A nanobody against ICEBs1 excisionase from Listeria

A phenylalanine in a loop of the target, ICEBs1 excisionase from Listeria, is the most distinctive residue of this site, and the nanobody surrounds it with side chains from its framework and all three CDRs. The structures and binding changes described here are computational predictions, not observations.

Target sequence: MFKDFLTIEDVGKVLGYGNSASQKAIADLNKELQAKGYRIVRGKINKKYFAERYFLNVSDIDKTISEVWENELQANA

Starting nanobody: QLQLVESGGGLVQAGGSMRLSCAASRNSDFIVMGWHRQAPGKQRELVAKIIGRRIDYADSVKGRFTISRDNTKNTVYLQMNSLKVEDTAVYYCAATVPGDPPTYWGQGTQVTVSS

In silico complex, binder last:
Amino acid sequence: MFKDFLTIEDVGKVLGYGNSASQKAIADLNKELQAKGYRIVRGKINKKYFAERYFLNVSDIDKTISEVWENELQANA
Amino acid sequence: QLQLVESGGGLVQAGGSMRLSCAASRNSDFIVMGWHRQAPGKQRELVAKIIGRRIDYADSVKGRFTISRDNTKNTVYLQMNSLKVEDTAVYYCAATVPGDPPTYWGQGTQVTVSS
Repeated sequence: MFKDFLTIEDVGKVLGYGNSASQKAIADLNKELQAKGYRIVRGKINKKYFAERYFLNVSDIDKTISEVWENELQANA
Repeated sequence: QLQLVESGGGLVQAGGSMRLSCAASRNSDFIVMGWHRQAPGKQRELVAKIIGRRIDYADSVKGRFTISRDNTKNTVYLQMNSLKVEDTAVYYCAATVPGDPPTYWGQGTQVTVSS
């Protein structure tokens, strides 16, 4: 199971953004959610809402940010 | 209120090419602009999108379709090459705008690929 909220780093990985652009993207979306009456977590964004607004699939987001999902297991152990 | 108008659809033979255009009614700082399509009896699916300078394609069209944007004309294009019968669908332009919760959709344009 994957997280319900994305961090600034997560957004940066998914969109190819730097830290500043990722922070702005999160802030803009949280402003929309607050205006709709939703609770927000400062500095993070609801993953499903982010996916909707960026035309992304939640599964593709999870794949991009998960260290356990793929190729991380190539290391010798 | 943003309006999106698609154009360029029609009938084309398999292996052919077609270019779709989508004009936005105003210049806006879009989060994303892109194309979706819906074939008969299927769910609407993403075809291609632009997020800033990043471009993504559905696997089924990669290498055959090219999305581009002309910011000075508020227009996004979809160049479709090597068309297949399975590309037959209604193609919708879509966009999201910061601070503006609805996704904006055009009316759709029919693309029909005959064998």

Numbering runs sequentially along each chain, with no antibody scheme. The phenylalanine is target F55, and binder V32, H36, L46, K49, A94, T96 and T103 initially lie against it. Its neighbor Y54 meets binder I31, V32 and I51, while target R53 forms hydrogen bonds with the CDR3 backbone. Each design is made from the best one so far, called the parent, and compared with it.

Design 1. In the model, D to Y at position 100 renders the binder less sticky toward the target. In the parent, this CDR3 residue bonds to target R53 through its backbone. Tyrosine could in principle do the same, but the variant cannot be placed reliably, so the cause is unknown.

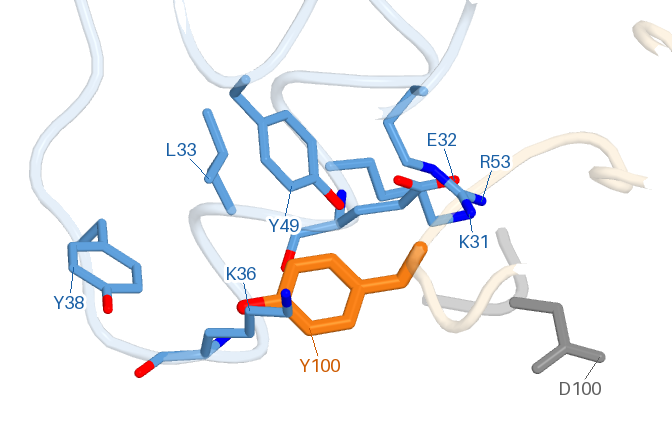
D to Y at position 100, laid onto the parent's pose, with the old side chain gray, the new one orange and target residues including E32, K36 and R53 blue. Dashes in these pictures mark polar contacts in a single prediction; the text follows the consensus of the predictions, so the two can differ.

Design 2. By the model's reckoning, the variant with V to A at position 32 and T to V at position 103 is a weaker binder than the parent. Binder V32 in CDR1 rests on target Y54 and F55, and T103 in CDR3 also meets F55. Alanine offers less nonpolar surface and valine lacks threonine's hydroxyl, but the new arrangement is uncertain and either could be responsible.

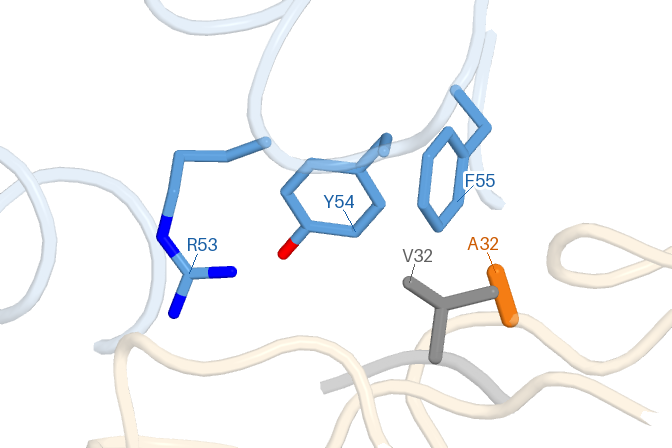
V to A at position 32, beside target R53, Y54 and F55.

Design 3. The modeling suggests that V to I at position 32 loosens binding to the target. Isoleucine adds one carbon where valine meets the rings of target Y54 and F55. Crowding is a possible explanation, though no dependable structure supports it.

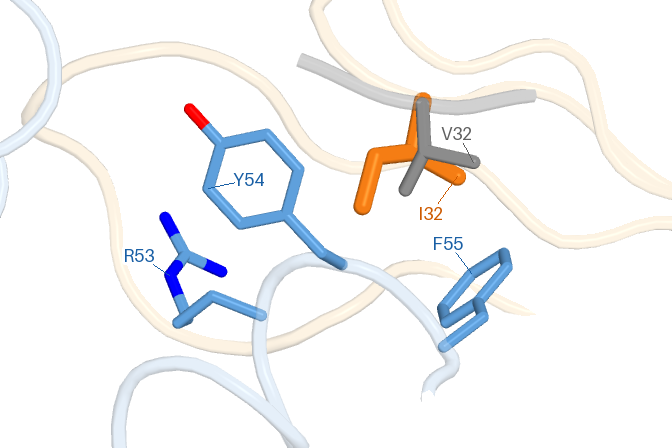
V to I at position 32, overlaid on the parent's pose near target R53, Y54 and F55.

Design 4. On this prediction, T to I at position 96 with D to G at position 100 would make binding weaker. Binder T96 in CDR3 hydrogen-bonds to the backbone of target R53 and lies against R53 and F55. Isoleucine has no hydroxyl, and glycine may make the loop more flexible, but the variant's contacts are unresolved. The starting nanobody remains the parent.

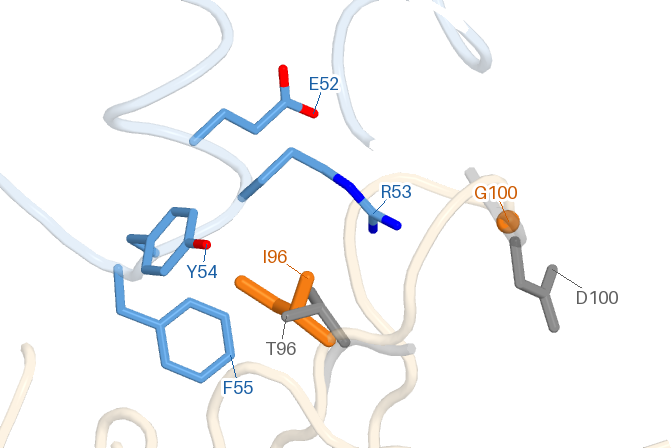
T to I at position 96 and D to G at position 100, overlaid on the parent's pose near target R53 and F55.

Design 5. As computed, T to S at position 96 with P to S at position 98 renders the binder far stickier. S96 keeps the bond to the target R53 backbone but gives up F55. S98, like the proline, only grazes target D28 and E32, and now R53 as well. Binder I31 loses contact with target R53, and binder L46 with F55. These contacts do not explain the gain, although removing a proline may let CDR3 settle differently. This design becomes the parent.

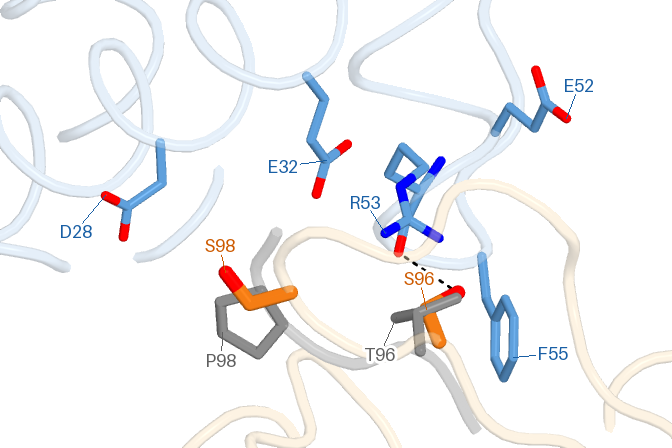
T to S at position 96 and P to S at position 98, with target D28, E32, R53 and F55.

Design 6. By the model's reckoning, K to W at position 49 gives a weaker binder than the parent. This CDR2 lysine lies along target F55 and bonds to the backbone of Y54 and F55. Tryptophan loses those bonds and scarcely reaches F55, while binder I31 regains target R53. A flexible chain ending in a hydrogen-bond donor seems to fit better than a rigid ring.

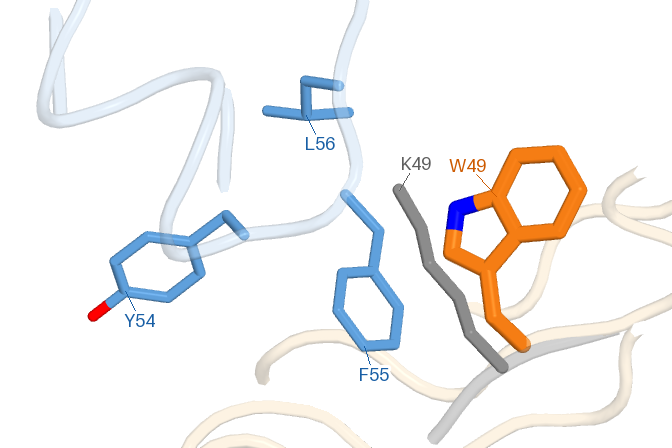
K to W at position 49, near target Y54, F55 and L56.

Design 7. The modeling suggests that I to Y at position 31 with T to I at position 103 greatly loosens binding. In the parent, I31 in CDR1 touches target Y54, and T103 touches target F55. Both side chains grow, but without a trustworthy pose the loss cannot be assigned to either.

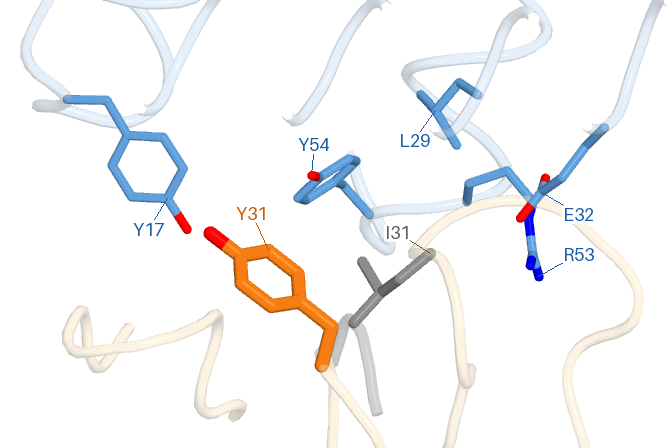
I to Y at position 31, overlaid on the parent's pose near target L29, E32, R53 and Y54.

Design 8. On this prediction, S to T at position 96 with D to P at position 100 would make binding much weaker. The parent's S96 bonds to the target R53 backbone, while D100 only brushes target E32 and R53. Proline restricts the backbone and might distort CDR3, but its effect is not isolated and the variant's placement is uncertain.

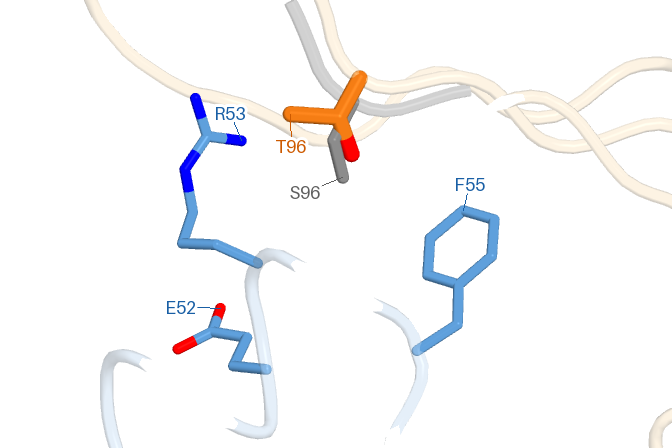
S to T at position 96, overlaid on the parent's pose near target E52, R53 and F55.

Design 9. In the model, I to Y at position 31 with P to D at position 102 renders the binder stickier. Where isoleucine meets only target Y54, tyrosine also spreads over D28, L29, E32 and R53, bonding to E32 and the L29 backbone. A ring with a polar tip plausibly suits this partly charged, partly nonpolar surface. Binder D29 gains a salt bridge with target K24, while binder K49 loses its bond to the target Y54 backbone. D102 in CDR3, like the proline, hardly meets target R53. The contacts point to tyrosine, but design 7 also contains it, so the credit stays with the pair. Both substitutions are carried forward.

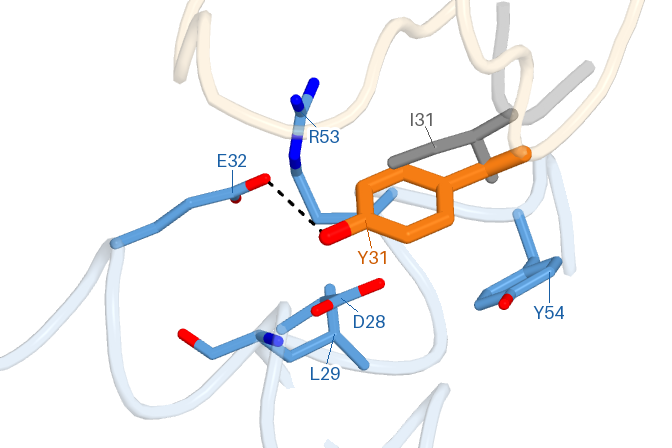
I to Y at position 31, among target D28, L29, E32, R53 and Y54.

Design 10. By the model's reckoning, the variant with R to S at position 54 and S to D at position 96 is a much weaker binder than the parent. In CDR2, position 54 trades a bond to the backbone of target V14 for one to that of L15. D96 touches target F55 and forms a salt bridge with R53, but loses serine's bond to the R53 backbone. Binder D102 gains a backbone bond to R53. Burying a carboxylate may cost more than the new contacts return, or the missing arginine may matter.

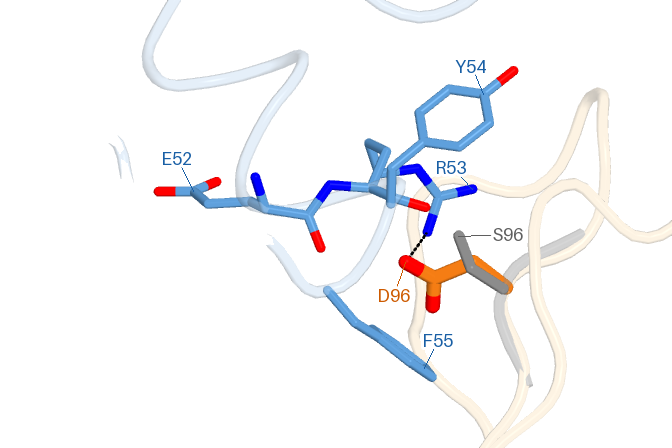
S to D at position 96, beside target R53, Y54 and F55.

Design 11. The modeling suggests that V to E at position 97 with P to L at position 101 sharply loosens binding. Both original CDR3 residues bond to target R53 through their backbones, and P101 also leans on target K36. The substitutions may disturb the loop shape that aligns these bonds, though no reliable complex emerges to show it.

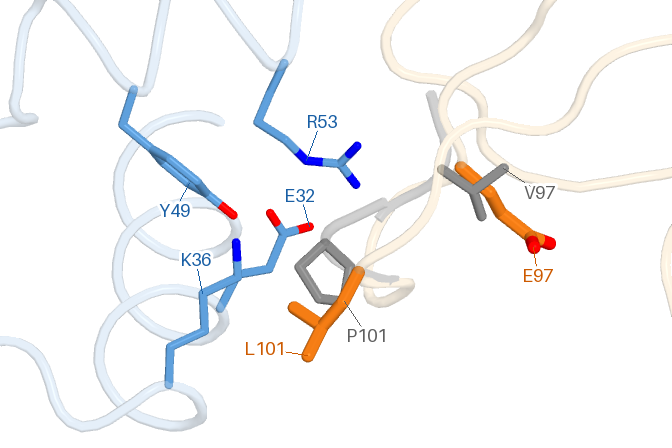
V to E at position 97 and P to L at position 101, with target E32, K36, Y49 and R53.

Design 12. On this prediction, Y to I at position 31 with I to L at position 51 would make binding far weaker. Position 31 falls back to touching target Y54 alone, and leucine in CDR2 keeps Y54 but loses target L15. Binder D29 escapes the like charge of target D28 but loses its salt bridge to K24, and binder P101 loses its bond to target R53. The result is consistent with a useful tyrosine, without separating it from the change at position 51.

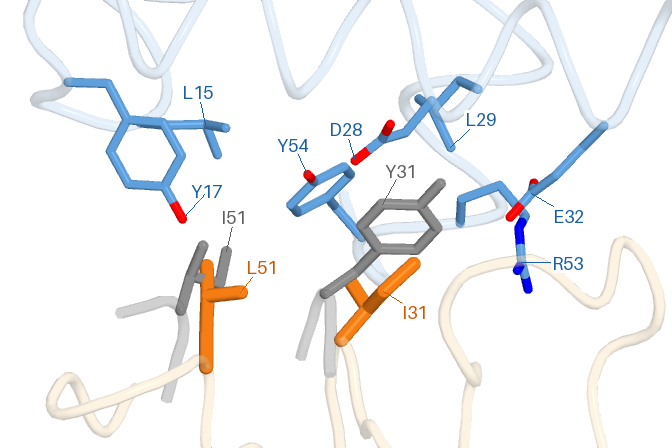
Y to I at position 31 and I to L at position 51, with target L15, L29, E32 and Y54.

Design 13. As computed, S to T at position 96 renders the binder stickier. Threonine keeps the bond to the target R53 backbone, gives up one to its side chain, and restores contact with F55. The backbone of binder D102 also gains a bond to R53. The added methyl group probably fills space beside the ring. In hindsight, this suggests that position 98 drives the gain in design 5 and position 100 the loss in design 8, although the backgrounds differ. This design becomes the parent.

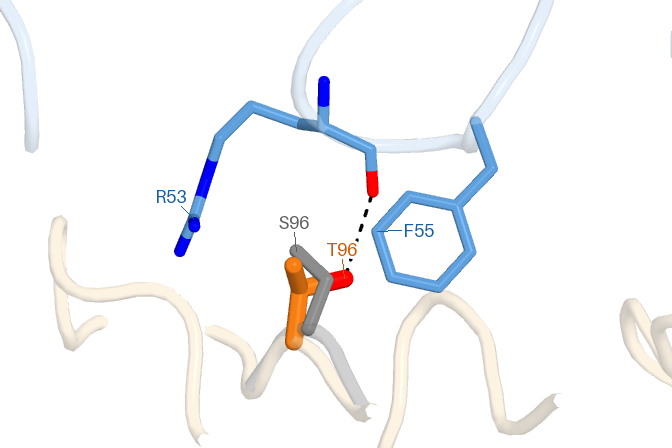
S to T at position 96, beside target R53 and F55.

Design 14. By the model's reckoning, V to A at position 32 gives a weaker binder than the parent. Alanine still touches target Y54 and F55, but presumably fills the space less completely. Since the larger isoleucine also fares worse in design 3, this spot appears sized for valine.

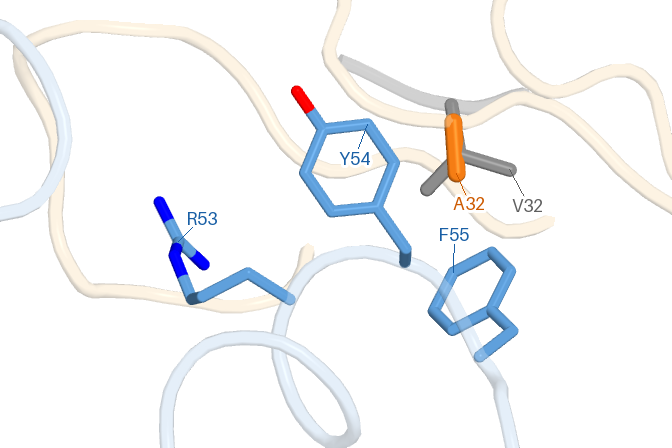
V to A at position 32, with target R53, Y54 and F55.

Design 15. The modeled complex suggests that P to W at position 101 loosens binding. Tryptophan retains both the contact with target K36 and the backbone bond to target R53, so the contacts offer no explanation. Proline's rigidity may help hold CDR3 in shape.

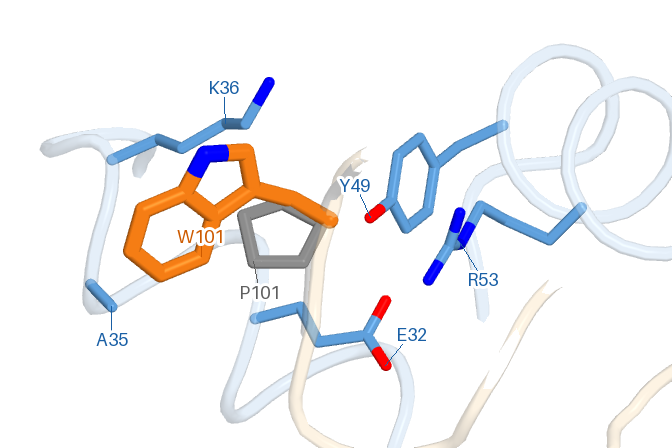
P to W at position 101, near target E32, K36, Y49 and R53.

Design 16. On this prediction, R to F at position 54 would make binding weaker. The binder's arginine bonds to the backbone of target V14, whereas phenylalanine has no side-chain donor and merely skims target L15. Binder K49 also stops lying against target F55. The lost bond is a likely cause, although design 10 suggests that not just any nearby bond is enough.

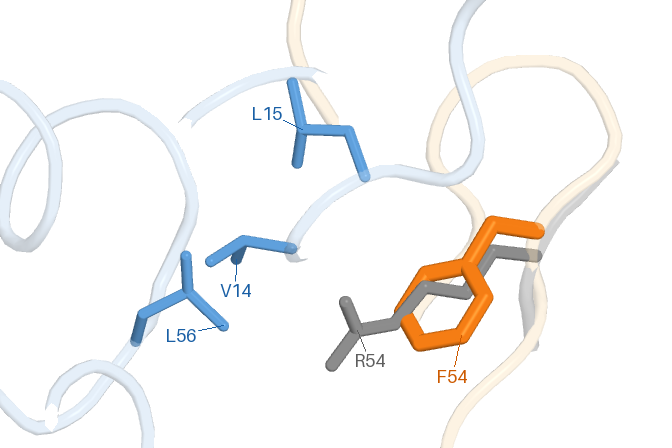
R to F at position 54, near target V14, L15 and L56.

Design 17. In the model, K to R at position 49 with D to K at position 100 renders the binder less sticky. R49 preserves lysine's packing and hydrogen bond at target F55 and adds contact with L56, while K100 keeps the backbone bond to target R53. The contacts do not account for the loss. Extra positive charge near target K36 and R53 is one possibility.

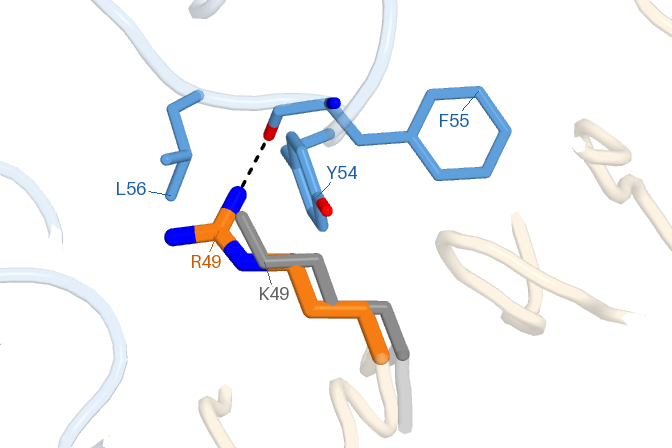
K to R at position 49, beside target Y54, F55 and L56.

Design 18. By the model's reckoning, T to A at position 96 gives a far weaker binder than the parent. Alanine still touches target R53 but loses both the bond to its backbone and the contact with F55. The effects reach CDR1, where D29 loses its salt bridge to target K24 and Y31 its bond to the target L29 backbone. Threonine's hydroxyl and methyl groups thus appear to help seat the wider interface.

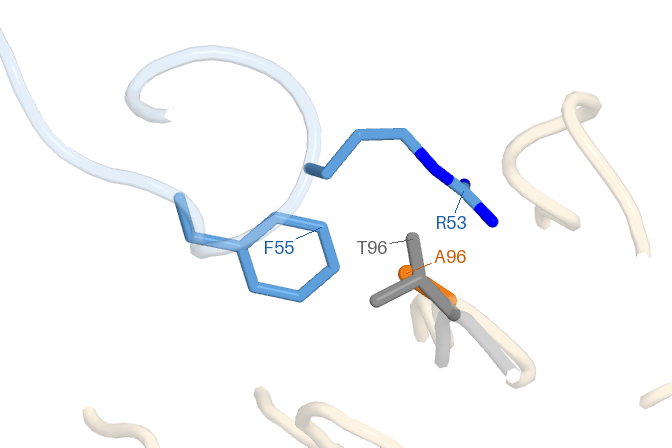
T to A at position 96, beside target R53 and F55.

Design 19. The modeled complex suggests that K to I at position 49 with A to H at position 95 loosens binding. Isoleucine stays against target F55 but cannot bond to its backbone. Position 95 in CDR3 remains at the edge of F55, and binder I51 gains contact with target L56. As in design 6, losing lysine's bond may matter, though the histidine could contribute.

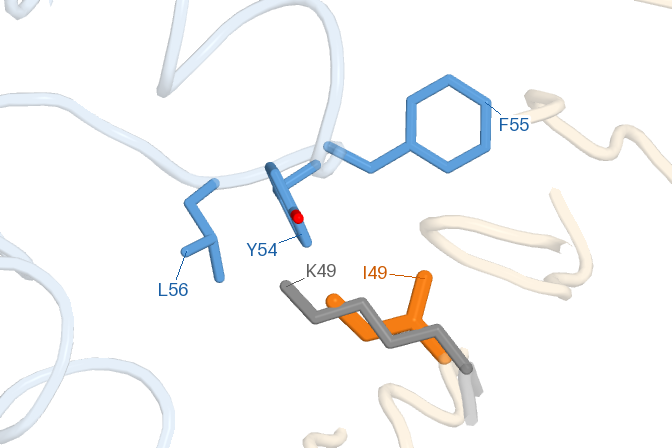
K to I at position 49, near target Y54, F55 and L56.

The best overall is design 13, which has a confidently modeled interface and is predicted to bind far more strongly than the starting nanobody. It carries I to Y at position 31, P to S at position 98 and P to D at position 102, with the original threonine restored at position 96.

Final sequence: QLQLVESGGGLVQAGGSMRLSCAASRNSDFYVMGWHRQAPGKQRELVAKIIGRRIDYADSVKGRFTISRDNTKNTVYLQMNSLKVEDTAVYYCAATVSGDPDTYWGQGTQVTVSS

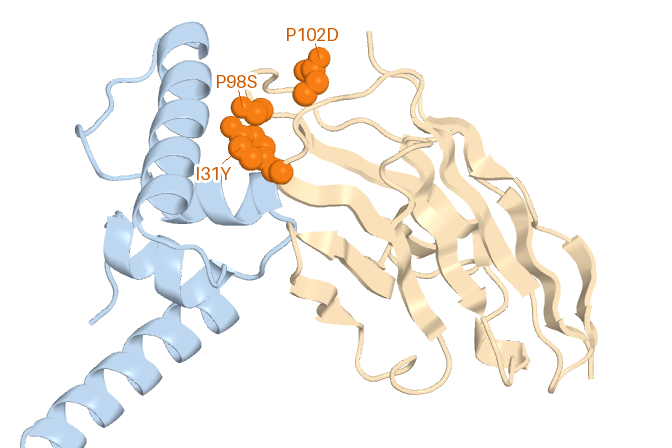
The whole final complex, with the target pale blue, the binder pale orange and the side chains that differ from the start as orange spheres.

The predictions favor a binder that fits closely around target Y54 and F55 while bonding to the nearby backbone. Single substitutions give the clearest support to threonine at binder position 96, which both packs and bonds, and to valine at 32, lysine at 49, arginine at 54 and proline at 101. Binder H36, A94 and T103 complete the enclosure of F55, and I51 spans target L15 and Y54.

On the target's helical surface, the favored design has tyrosine at binder position 31 bonding to target E32, serine at 98 bonding to target D28, and aspartate at 29 pairing with target K24. The CDR3 backbone holds target R53 through positions 97, 100, 101 and 102. Support for binder Y31, S98 and D102 comes only from paired substitutions.

The predictions argue against removing the hydroxyl at position 96, resizing position 32, or placing aromatic rings at positions 49, 54, 100 and 101. An added salt bridge or packing contact does not by itself improve predicted binding to this target.